A nanobody against a bacterial ribonuclease H

The starting design is a nanobody of 124 residues, modelled against ribonuclease H from a Lachnospiraceae bacterium. Its structures and the effects of every substitution are computed predictions, and none has been checked by experiment.

Target sequence: MSDIFKVNVYIETDNGSRKKLYRGFGAAVEYIRKNKQRESRIVSGVCYGTWNLAYILALTGALNLLKSPCIVTIYSDNEHVCDSISSGRVNDWRRNGWRTAKGEPIANTEEWRELYKALSNHELHYMHSTGKSAYSVEIQDAIKEVRNKGGYYQQAFCDSRG

Starting design: QVQLVESGGGLVQAGGSLRLSCAASGRTSSIYAMGWFRQAPGKEREFVAAIKWDGDNTYYADSVKGRFTISRDNAKNTVYLQMNSLKPEDTAVYYCAAMISFGFEPREESYNYWGQGTQVTVSS

The two are predicted to dock like this:
Amino acid sequence: MSDIFKVNVYIETDNGSRKKLYRGFGAAVEYIRKNKQRESRIVSGVCYGTWNLAYILALTGALNLLKSPCIVTIYSDNEHVCDSISSGRVNDWRRNGWRTAKGEPIANTEEWRELYKALSNHELHYMHSTGKSAYSVEIQDAIKEVRNKGGYYQQAFCDSRG
Amino acid sequence: QVQLVESGGGLVQAGGSLRLSCAASGRTSSIYAMGWFRQAPGKEREFVAAIKWDGDNTYYADSVKGRFTISRDNAKNTVYLQMNSLKPEDTAVYYCAAMISFGFEPREESYNYWGQGTQVTVSS
Repeated sequence: MSDIFKVNVYIETDNGSRKKLYRGFGAAVEYIRKNKQRESRIVSGVCYGTWNLAYILALTGALNLLKSPCIVTIYSDNEHVCDSISSGRVNDWRRNGWRTAKGEPIANTEEWRELYKALSNHELHYMHSTGKSAYSVEIQDAIKEVRNKGGYYQQAFCDSRG
Repeated sequence: QVQLVESGGGLVQAGGSLRLSCAASGRTSSIYAMGWFRQAPGKEREFVAAIKWDGDNTYYADSVKGRFTISRDNAKNTVYLQMNSLKPEDTAVYYCAAMISFGFEPREESYNYWGQGTQVTVSS
């Protein structure tokens, strides 16, 4: 397997509360080409749900921008979703029909199914991040814009020549 | 947590065969794929073969295609590597590895748990 590209994904939400509420989410997808050119794209959206749901939607939106298998590094402060991926719990859920050990459907079953499809094409690494990234302002601005327009997902192309 | 124990290594003459086994224990329900890697003295560890845990998808390095066969027995939580037509160049420590998170079968960076290795020596 040769010519696998590395991609960085930076995920943020506009509210870290665990309560169900209207919240915005966004992700920056940074693609570094072989010639060291950077290309980035921003996805954003809104949902009514928990912080974890917003993270699932943001990560799915980011991965869906990728046209081919990549080595993806995810930068985020949401440890719940990333731990479910890195611990193999998502594989357990899929193998068990997306149910808990007690047999109840997991929370956000349909969103996890979509994320699983997006994940299964890539090599994934998680980097815990407690600070702002180079994309934080762009992500938060995109979140504000989609909230003002009342949309669910918006995609903005940001061509970084740096 | 997953633990992996290899067995079946040893000394064999060129042209011979060996069968390696890797028994997995612990949280084996989380396994996505299992693989074999090898490291000869003075060389980097290299991919040999892999198999997905819930399917029959297999992956082989070019150097072993047609000679090695990977298989699994999920009831025993065990993978096997049947090595035929062995060459002195196959001499190495063979490691079993388990992939829990998503990744690419030939890349060792995708594997989360590793066994201690078993020595295979092919005499000429």

Residues are numbered sequentially along each chain, not by an antibody scheme. The binder's CDR1 lies against a helical stretch of the target, where R27, S29, S30 and I31 make polar contacts with the target's S87, N91, D92 and R95. In CDR2, D54 pairs with the target's R94 and R95. CDR3 sets F102 against a largely nonpolar helical surface and F104 against a neighboring patch of loop and strand, while R107 and S110 meet the target's E123.

Design 1. The substitution is S29F, in CDR1. The serine hydrogen-bonds to the target's D92, and its backbone to the target's R95. Once S29F is in the sequence, predicted affinity is lower. The variant cannot be placed on the target with confidence. A phenyl ring has no hydroxyl to offer a carboxylate, and it is probably too bulky for this polar spot.

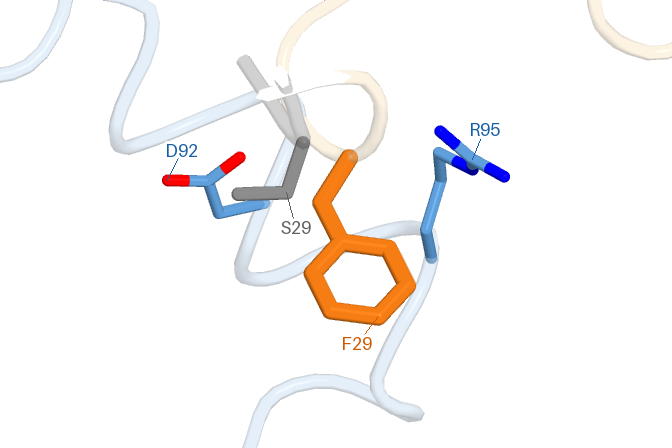
S29F beside the target's D92 and R95, with the old side chain in gray, the new one in orange and target residues in blue. Here and below, any dashes link polar atoms that lie close in one sampled model; only those that persist from model to model count as bonds in the text.

Design 2. Y32K in CDR1 is combined with G103N in CDR3. The tyrosine only grazes the target's N91, Y116 and S120, while the glycine makes a backbone-to-backbone hydrogen bond with its H122. Modelled engagement of the target wanes sharply, and no reliable binding arrangement emerges. A side chain at 103 may disturb the close approach of the two backbones, but the lysine's share cannot be separated.

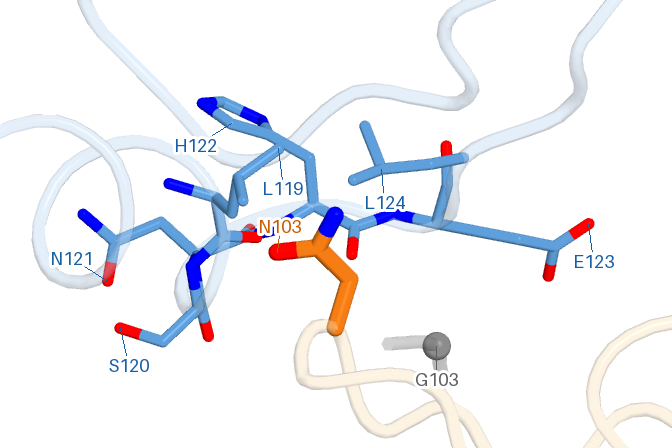
G103N, with the variant superposed on the earlier design's pose, beside target residues L119 to L124.

Design 3. Y32D is paired with R107S. The tyrosine lies lightly against the target's N91, Y116 and S120, and the CDR3 arginine rests on its I71 and forms a salt bridge with its E123. Applied together, these substitutions yield a looser predicted binder. D32 only brushes N91, R95 and Y116, and S107 keeps a hydrogen bond to E123. Both side chains are shorter, and the aspartate finds no firm partner, though either change could account for the loss.

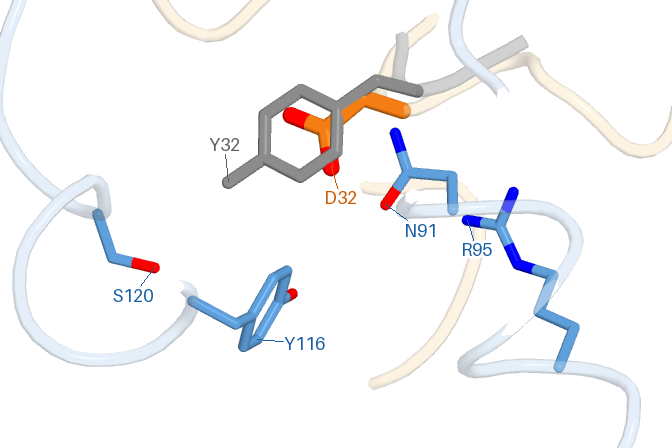
Y32D with the target's N91, R95, Y116 and S120.

Design 4. The substitutions are S30N and F102W. The serine sits against the target's G88 and hydrogen-bonds through its backbone to N91 and D92. The phenylalanine nestles among the target's I85, Y116, L119, S120 and L124. Following these changes, the binder is expected to bind much more weakly. Its position on the target becomes uncertain. An indole may be too large for a site that accommodates a phenyl ring, although the asparagine could also be responsible.

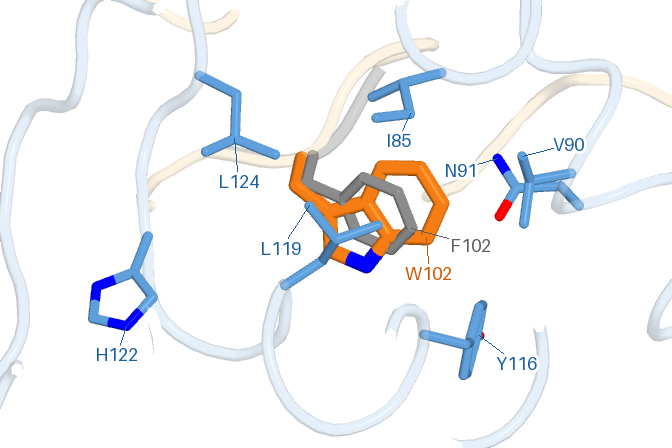
F102W among the target's I85, V90, N91, Y116, L119, H122 and L124.

Design 5. S30P accompanies F104S. The serine again contributes its contacts with the target's G88, N91 and D92, and the phenylalanine lies across the target's I4, P69, C70, H122 and E123. For this variant, computed association is strongly disfavored relative to the best design so far. No dependable complex is obtained. Proline constrains the backbone and removes its NH, while serine gives up a broad nonpolar surface, so either is a plausible cause.

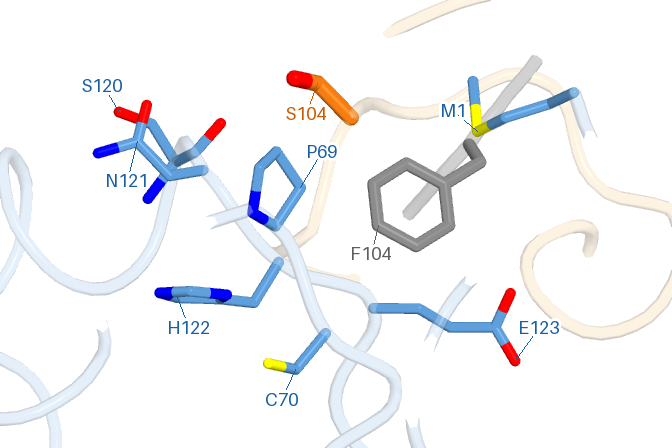
F104S, overlaid on the earlier design's pose, with the target's M1, P69, C70 and S120 to E123.

Design 6. S30N is combined with G103S. Both original residues bind through their backbones, S30 to the target's N91 and D92 and G103 to its H122. Introducing the pair greatly lowers predicted affinity and leaves the binding geometry unresolved. Backbone hydrogen bonds need a close approach, so even a modest gain in side-chain size might interfere at one site or both.

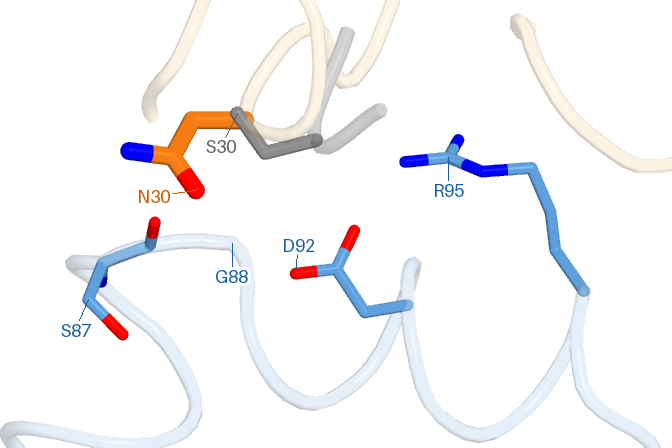
S30N near the target's S87, G88, D92 and R95.

Design 7. S30N now joins G103N, replacing the serine against the target's G88 and the glycine bonded to its H122. With both in the sequence, expected affinity is far lower. Again the model cannot settle on a placement. Each substitution has appeared in other much weaker designs, but never alone, so both are suspect and neither is shown to be the cause.

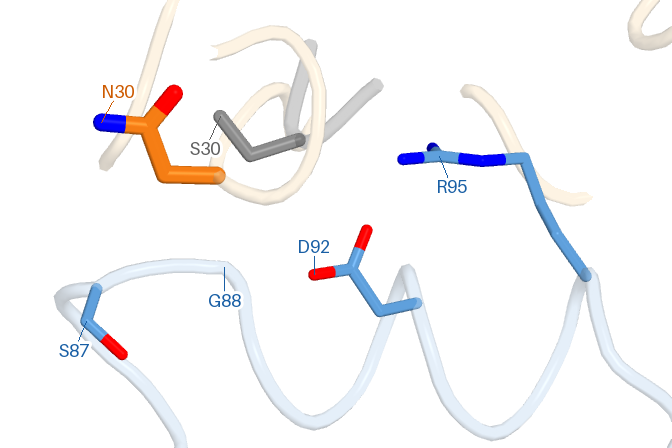
S30N with the target's S87, G88, D92 and R95 around it.

Design 8. R107N replaces the arginine that contacts the target's I71 and pairs with its E123. Predicted engagement persists essentially unchanged, and the starting design remains the best so far. The asparagine hydrogen-bonds to E123. A neutral donor apparently serves about as well as the salt bridge, perhaps because a surface ion pair gains little over contact with water. This hints that Y32D contributed to the loss in design 3, though serine and asparagine need not behave alike.

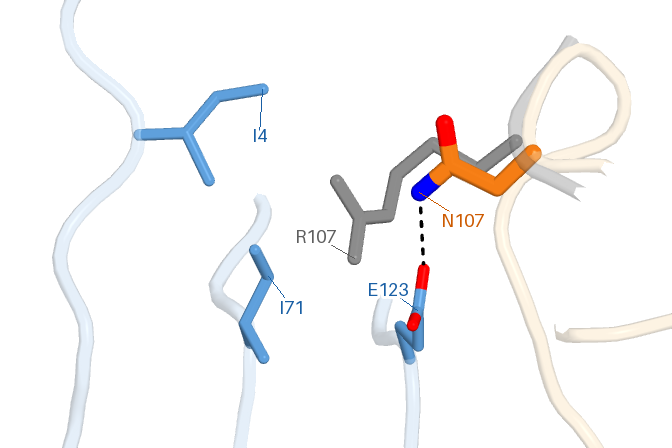
R107N beside the target's I4, I71 and E123.

Design 9. D54E in CDR2 is paired with P106L in CDR3. The aspartate forms salt bridges with the target's R94 and R95, and the proline has no lasting target contact. The pair yields a tighter predicted binder, which becomes the best design so far. E54 keeps the salt bridges, and L106 also stays clear of the target. The binder's I100 trades its backbone hydrogen bond to N91 for packing against the target's S87 and G88. Glutamate may reach the arginines more comfortably, or removing proline may let CDR3 settle differently, but the contacts do not distinguish these explanations.

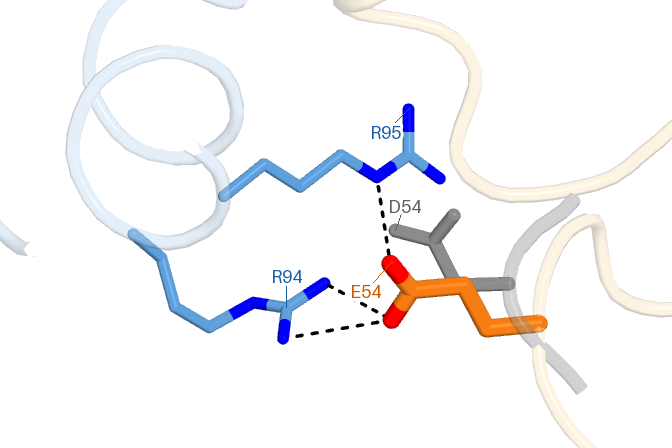
D54E facing the target's R94 and R95.

Design 10. On this new background come S30V and L106R. The serine touches the target's G88, N91 and D92, and the leucine makes no steady contact. Following these substitutions, the binder is predicted to bind about as strongly as before, and they are not carried forward. V30 still meets G88 but lacks the backbone hydrogen bonds, and R106 finds no partner. Elsewhere, the binder's R27 loses its salt bridge to D92 and R107 leaves I71, while I100 leaves G88 and regains its bond to N91. Serine is evidently not indispensable at 30, at least in this combination.

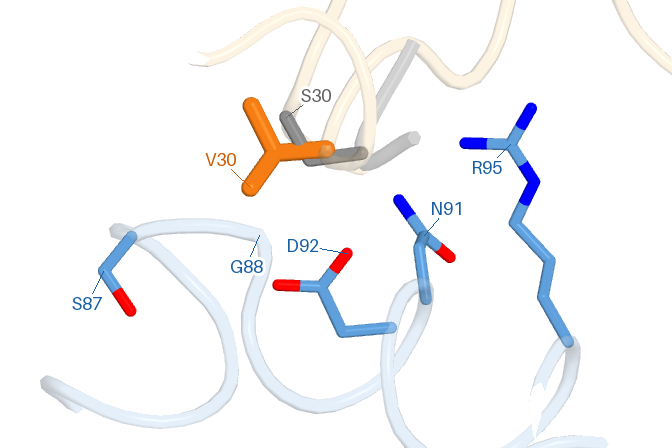
S30V with the target's S87, G88, N91, D92 and R95.

Design 11. E109K reverses the charge of a CDR3 residue that only skims the target's E123 and H125. Modelled association is disfavored relative to the best design so far. The lysine makes no steady contact, despite the nearby target glutamate. The binder's S110 loses its packing against E123, although I100 recovers its bond to N91. The original glutamate may help hold the loop in shape, but the contacts leave the reason unclear.

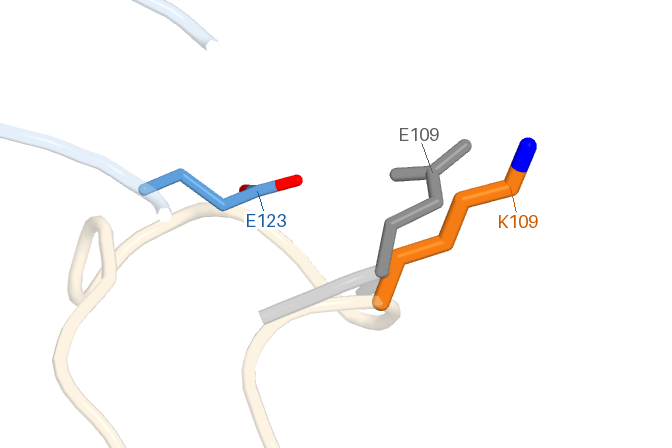
E109K near the target's E123.

Design 12. G103L and F104Q alter adjacent CDR3 residues. The glycine bonds to the backbone of the target's H122, and the phenylalanine covers its I4, P69, C70 and N121 to E123. Introducing both sharply lowers computed affinity, and no credible placement is found. Leucine adds bulk where the backbones meet, and glutamine puts a polar amide in place of the ring. Either could unseat this part of the loop.

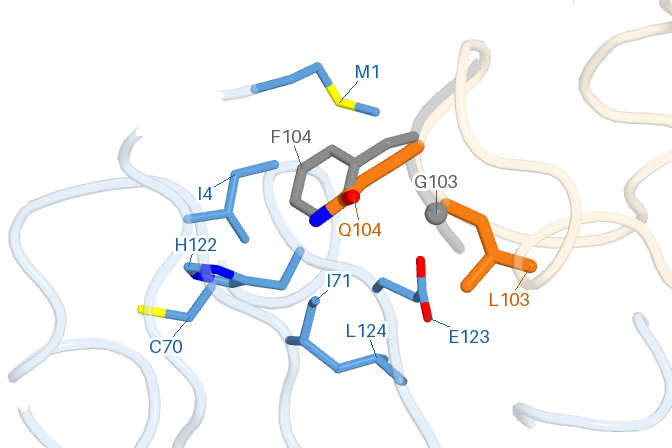
F104Q and G103L, superposed on the earlier design's pose, with the target's M1, I4, C70, I71 and H122 to L124.

Design 13. I31L in CDR1 accompanies F104W. The isoleucine hydrogen-bonds through its backbone to the target's N91 and R95, and the phenylalanine occupies the patch around the target's P69. Once both are present, predicted affinity is lower. L31 preserves the backbone bonds. W104 spreads farther, reaching M1 and I71, and hydrogen-bonds to the backbone of N121, but the binder's R107 and S110 lose their packing against I71 and E123 respectively. The larger ring may gain contacts at its neighbors' expense, although an effect of the leucine cannot be excluded.

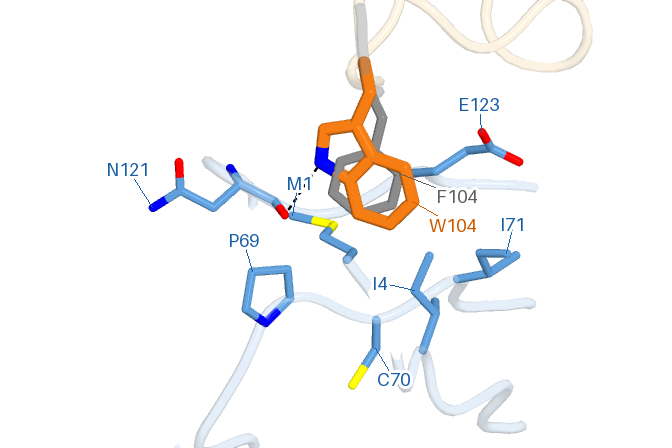
F104W among the target's M1, I4, P69, C70, I71, N121 and E123.

Design 14. Y32R replaces the tyrosine, which here lies loosely beside the target's N91, R95 and Y116. Computed engagement intensifies, and this becomes the best design so far. The arginine packs against N91 and hydrogen-bonds to Y116. Its long chain and guanidinium donors probably turn a marginal contact into a useful one, which the short aspartate of design 3 does not achieve. Positive charge alone is not shown to suffice, since lysine appears only alongside G103N in a much weaker design.

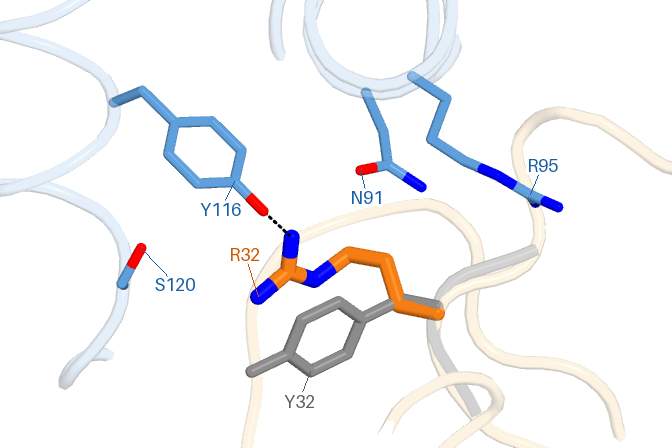
Y32R with the target's N91, R95, Y116 and S120.

Design 15. I100V and N112Q, both in CDR3, are added to the design carrying R32. The isoleucine rests on the target's S87, and the asparagine has no persistent contact. Together they yield a tighter modelled binder, now the best design so far. V100 lies against the target's G88, and Q112 just reaches its S86. The smaller valine may fit more closely over the glycine, and the longer glutamine may add a little, but neither can be credited separately.

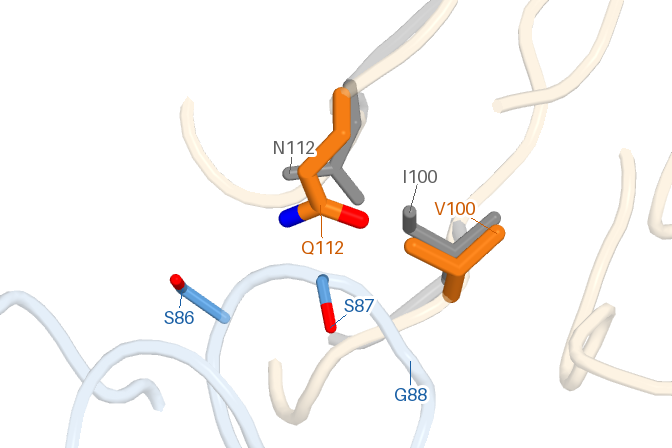
I100V and N112Q beside the target's S86, S87 and G88.

Design 16. S30D is combined with F104Y. The serine contacts the target's G88, N91 and D92, and the phenylalanine its I4, P69, C70, H122 and E123. Following these changes, the binder is expected to bind far more weakly, with no trustworthy pose. The aspartate would bring negative charge near D92, and the tyrosine a hydroxyl into a partly nonpolar patch. Either might be costly.

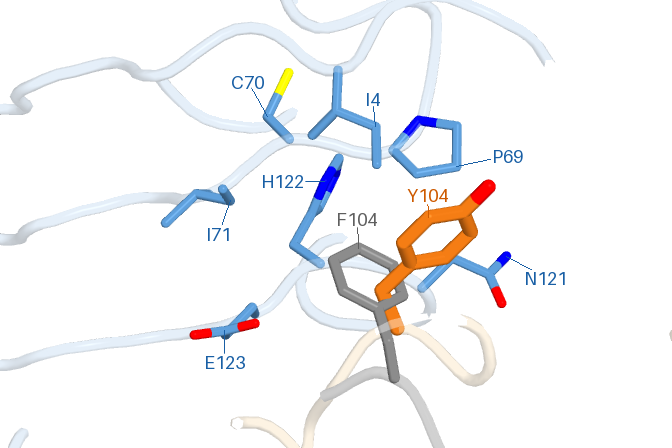
F104Y with the target's I4, P69, C70, I71 and N121 to E123.

Design 17. S110A removes the hydroxyl of a CDR3 serine that hydrogen-bonds to the target's E123. Predicted association is strongly disfavored relative to the best design so far, and the model no longer places the binder reliably. Because the substitution stands alone, the loss belongs to this position. The hydroxyl probably secures the loop against E123 and may also support its shape.

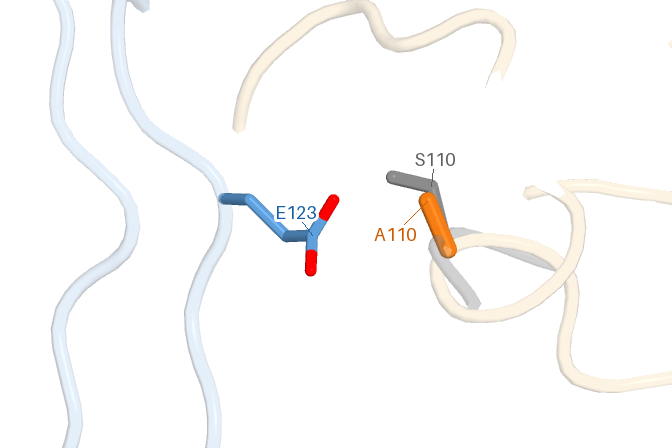
S110A, laid over the earlier design's pose, beside the target's E123.

The best design overall is design 15, which carries Y32R, D54E, I100V, P106L and N112Q. It is predicted to bind far better than the starting design, and its interface is modelled with confidence.

Final design: QVQLVESGGGLVQAGGSLRLSCAASGRTSSIRAMGWFRQAPGKEREFVAAIKWEGDNTYYADSVKGRFTISRDNAKNTVYLQMNSLKPEDTAVYYCAAMVSFGFELREESYQYWGQGTQVTVSS

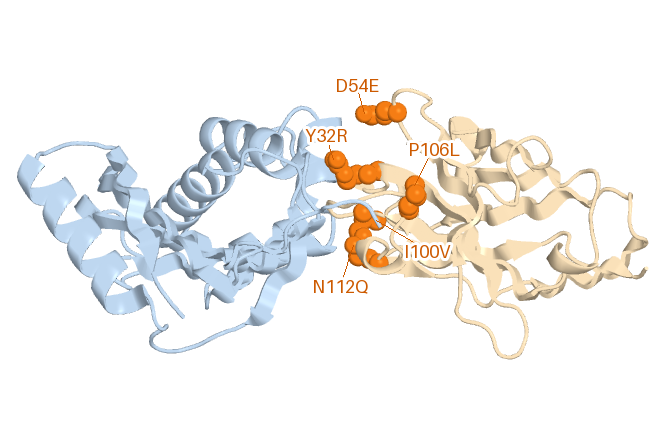
The whole final complex, with the target in pale blue, the binder in pale orange and the side chains that differ from the start as orange spheres.

On the target's helical stretch, the predictions favor polar partners from the binder: R27 and a small hydroxyl at 29 for D92, and an acid at 54 for R94 and R95. Arginine at 32, reaching the target's N91 and Y116, is the only gain traced to a single substitution. Compact residues suit the surface at the target's G88, with serine or valine at binder position 30 and valine at 100.

In CDR3, the predictions favor phenylalanine at 102 against the target's I85, Y116, L119 and L124, glycine at 103 beside its H122, and phenylalanine at 104 over its I4, P69 and C70. Every replacement of these residues comes in a weaker predicted design, though always with a second substitution. The target's E123 calls for the hydroxyl of S110, while either arginine or asparagine serves at 107. The clearest things to avoid are a bulky ring at 29, lysine at 109 and loss of the hydroxyl at 110. On less direct evidence, the predictions also discourage asparagine, aspartate or proline at 30, aspartate at 32, any side chain at 103 and larger rings at 102 or 104.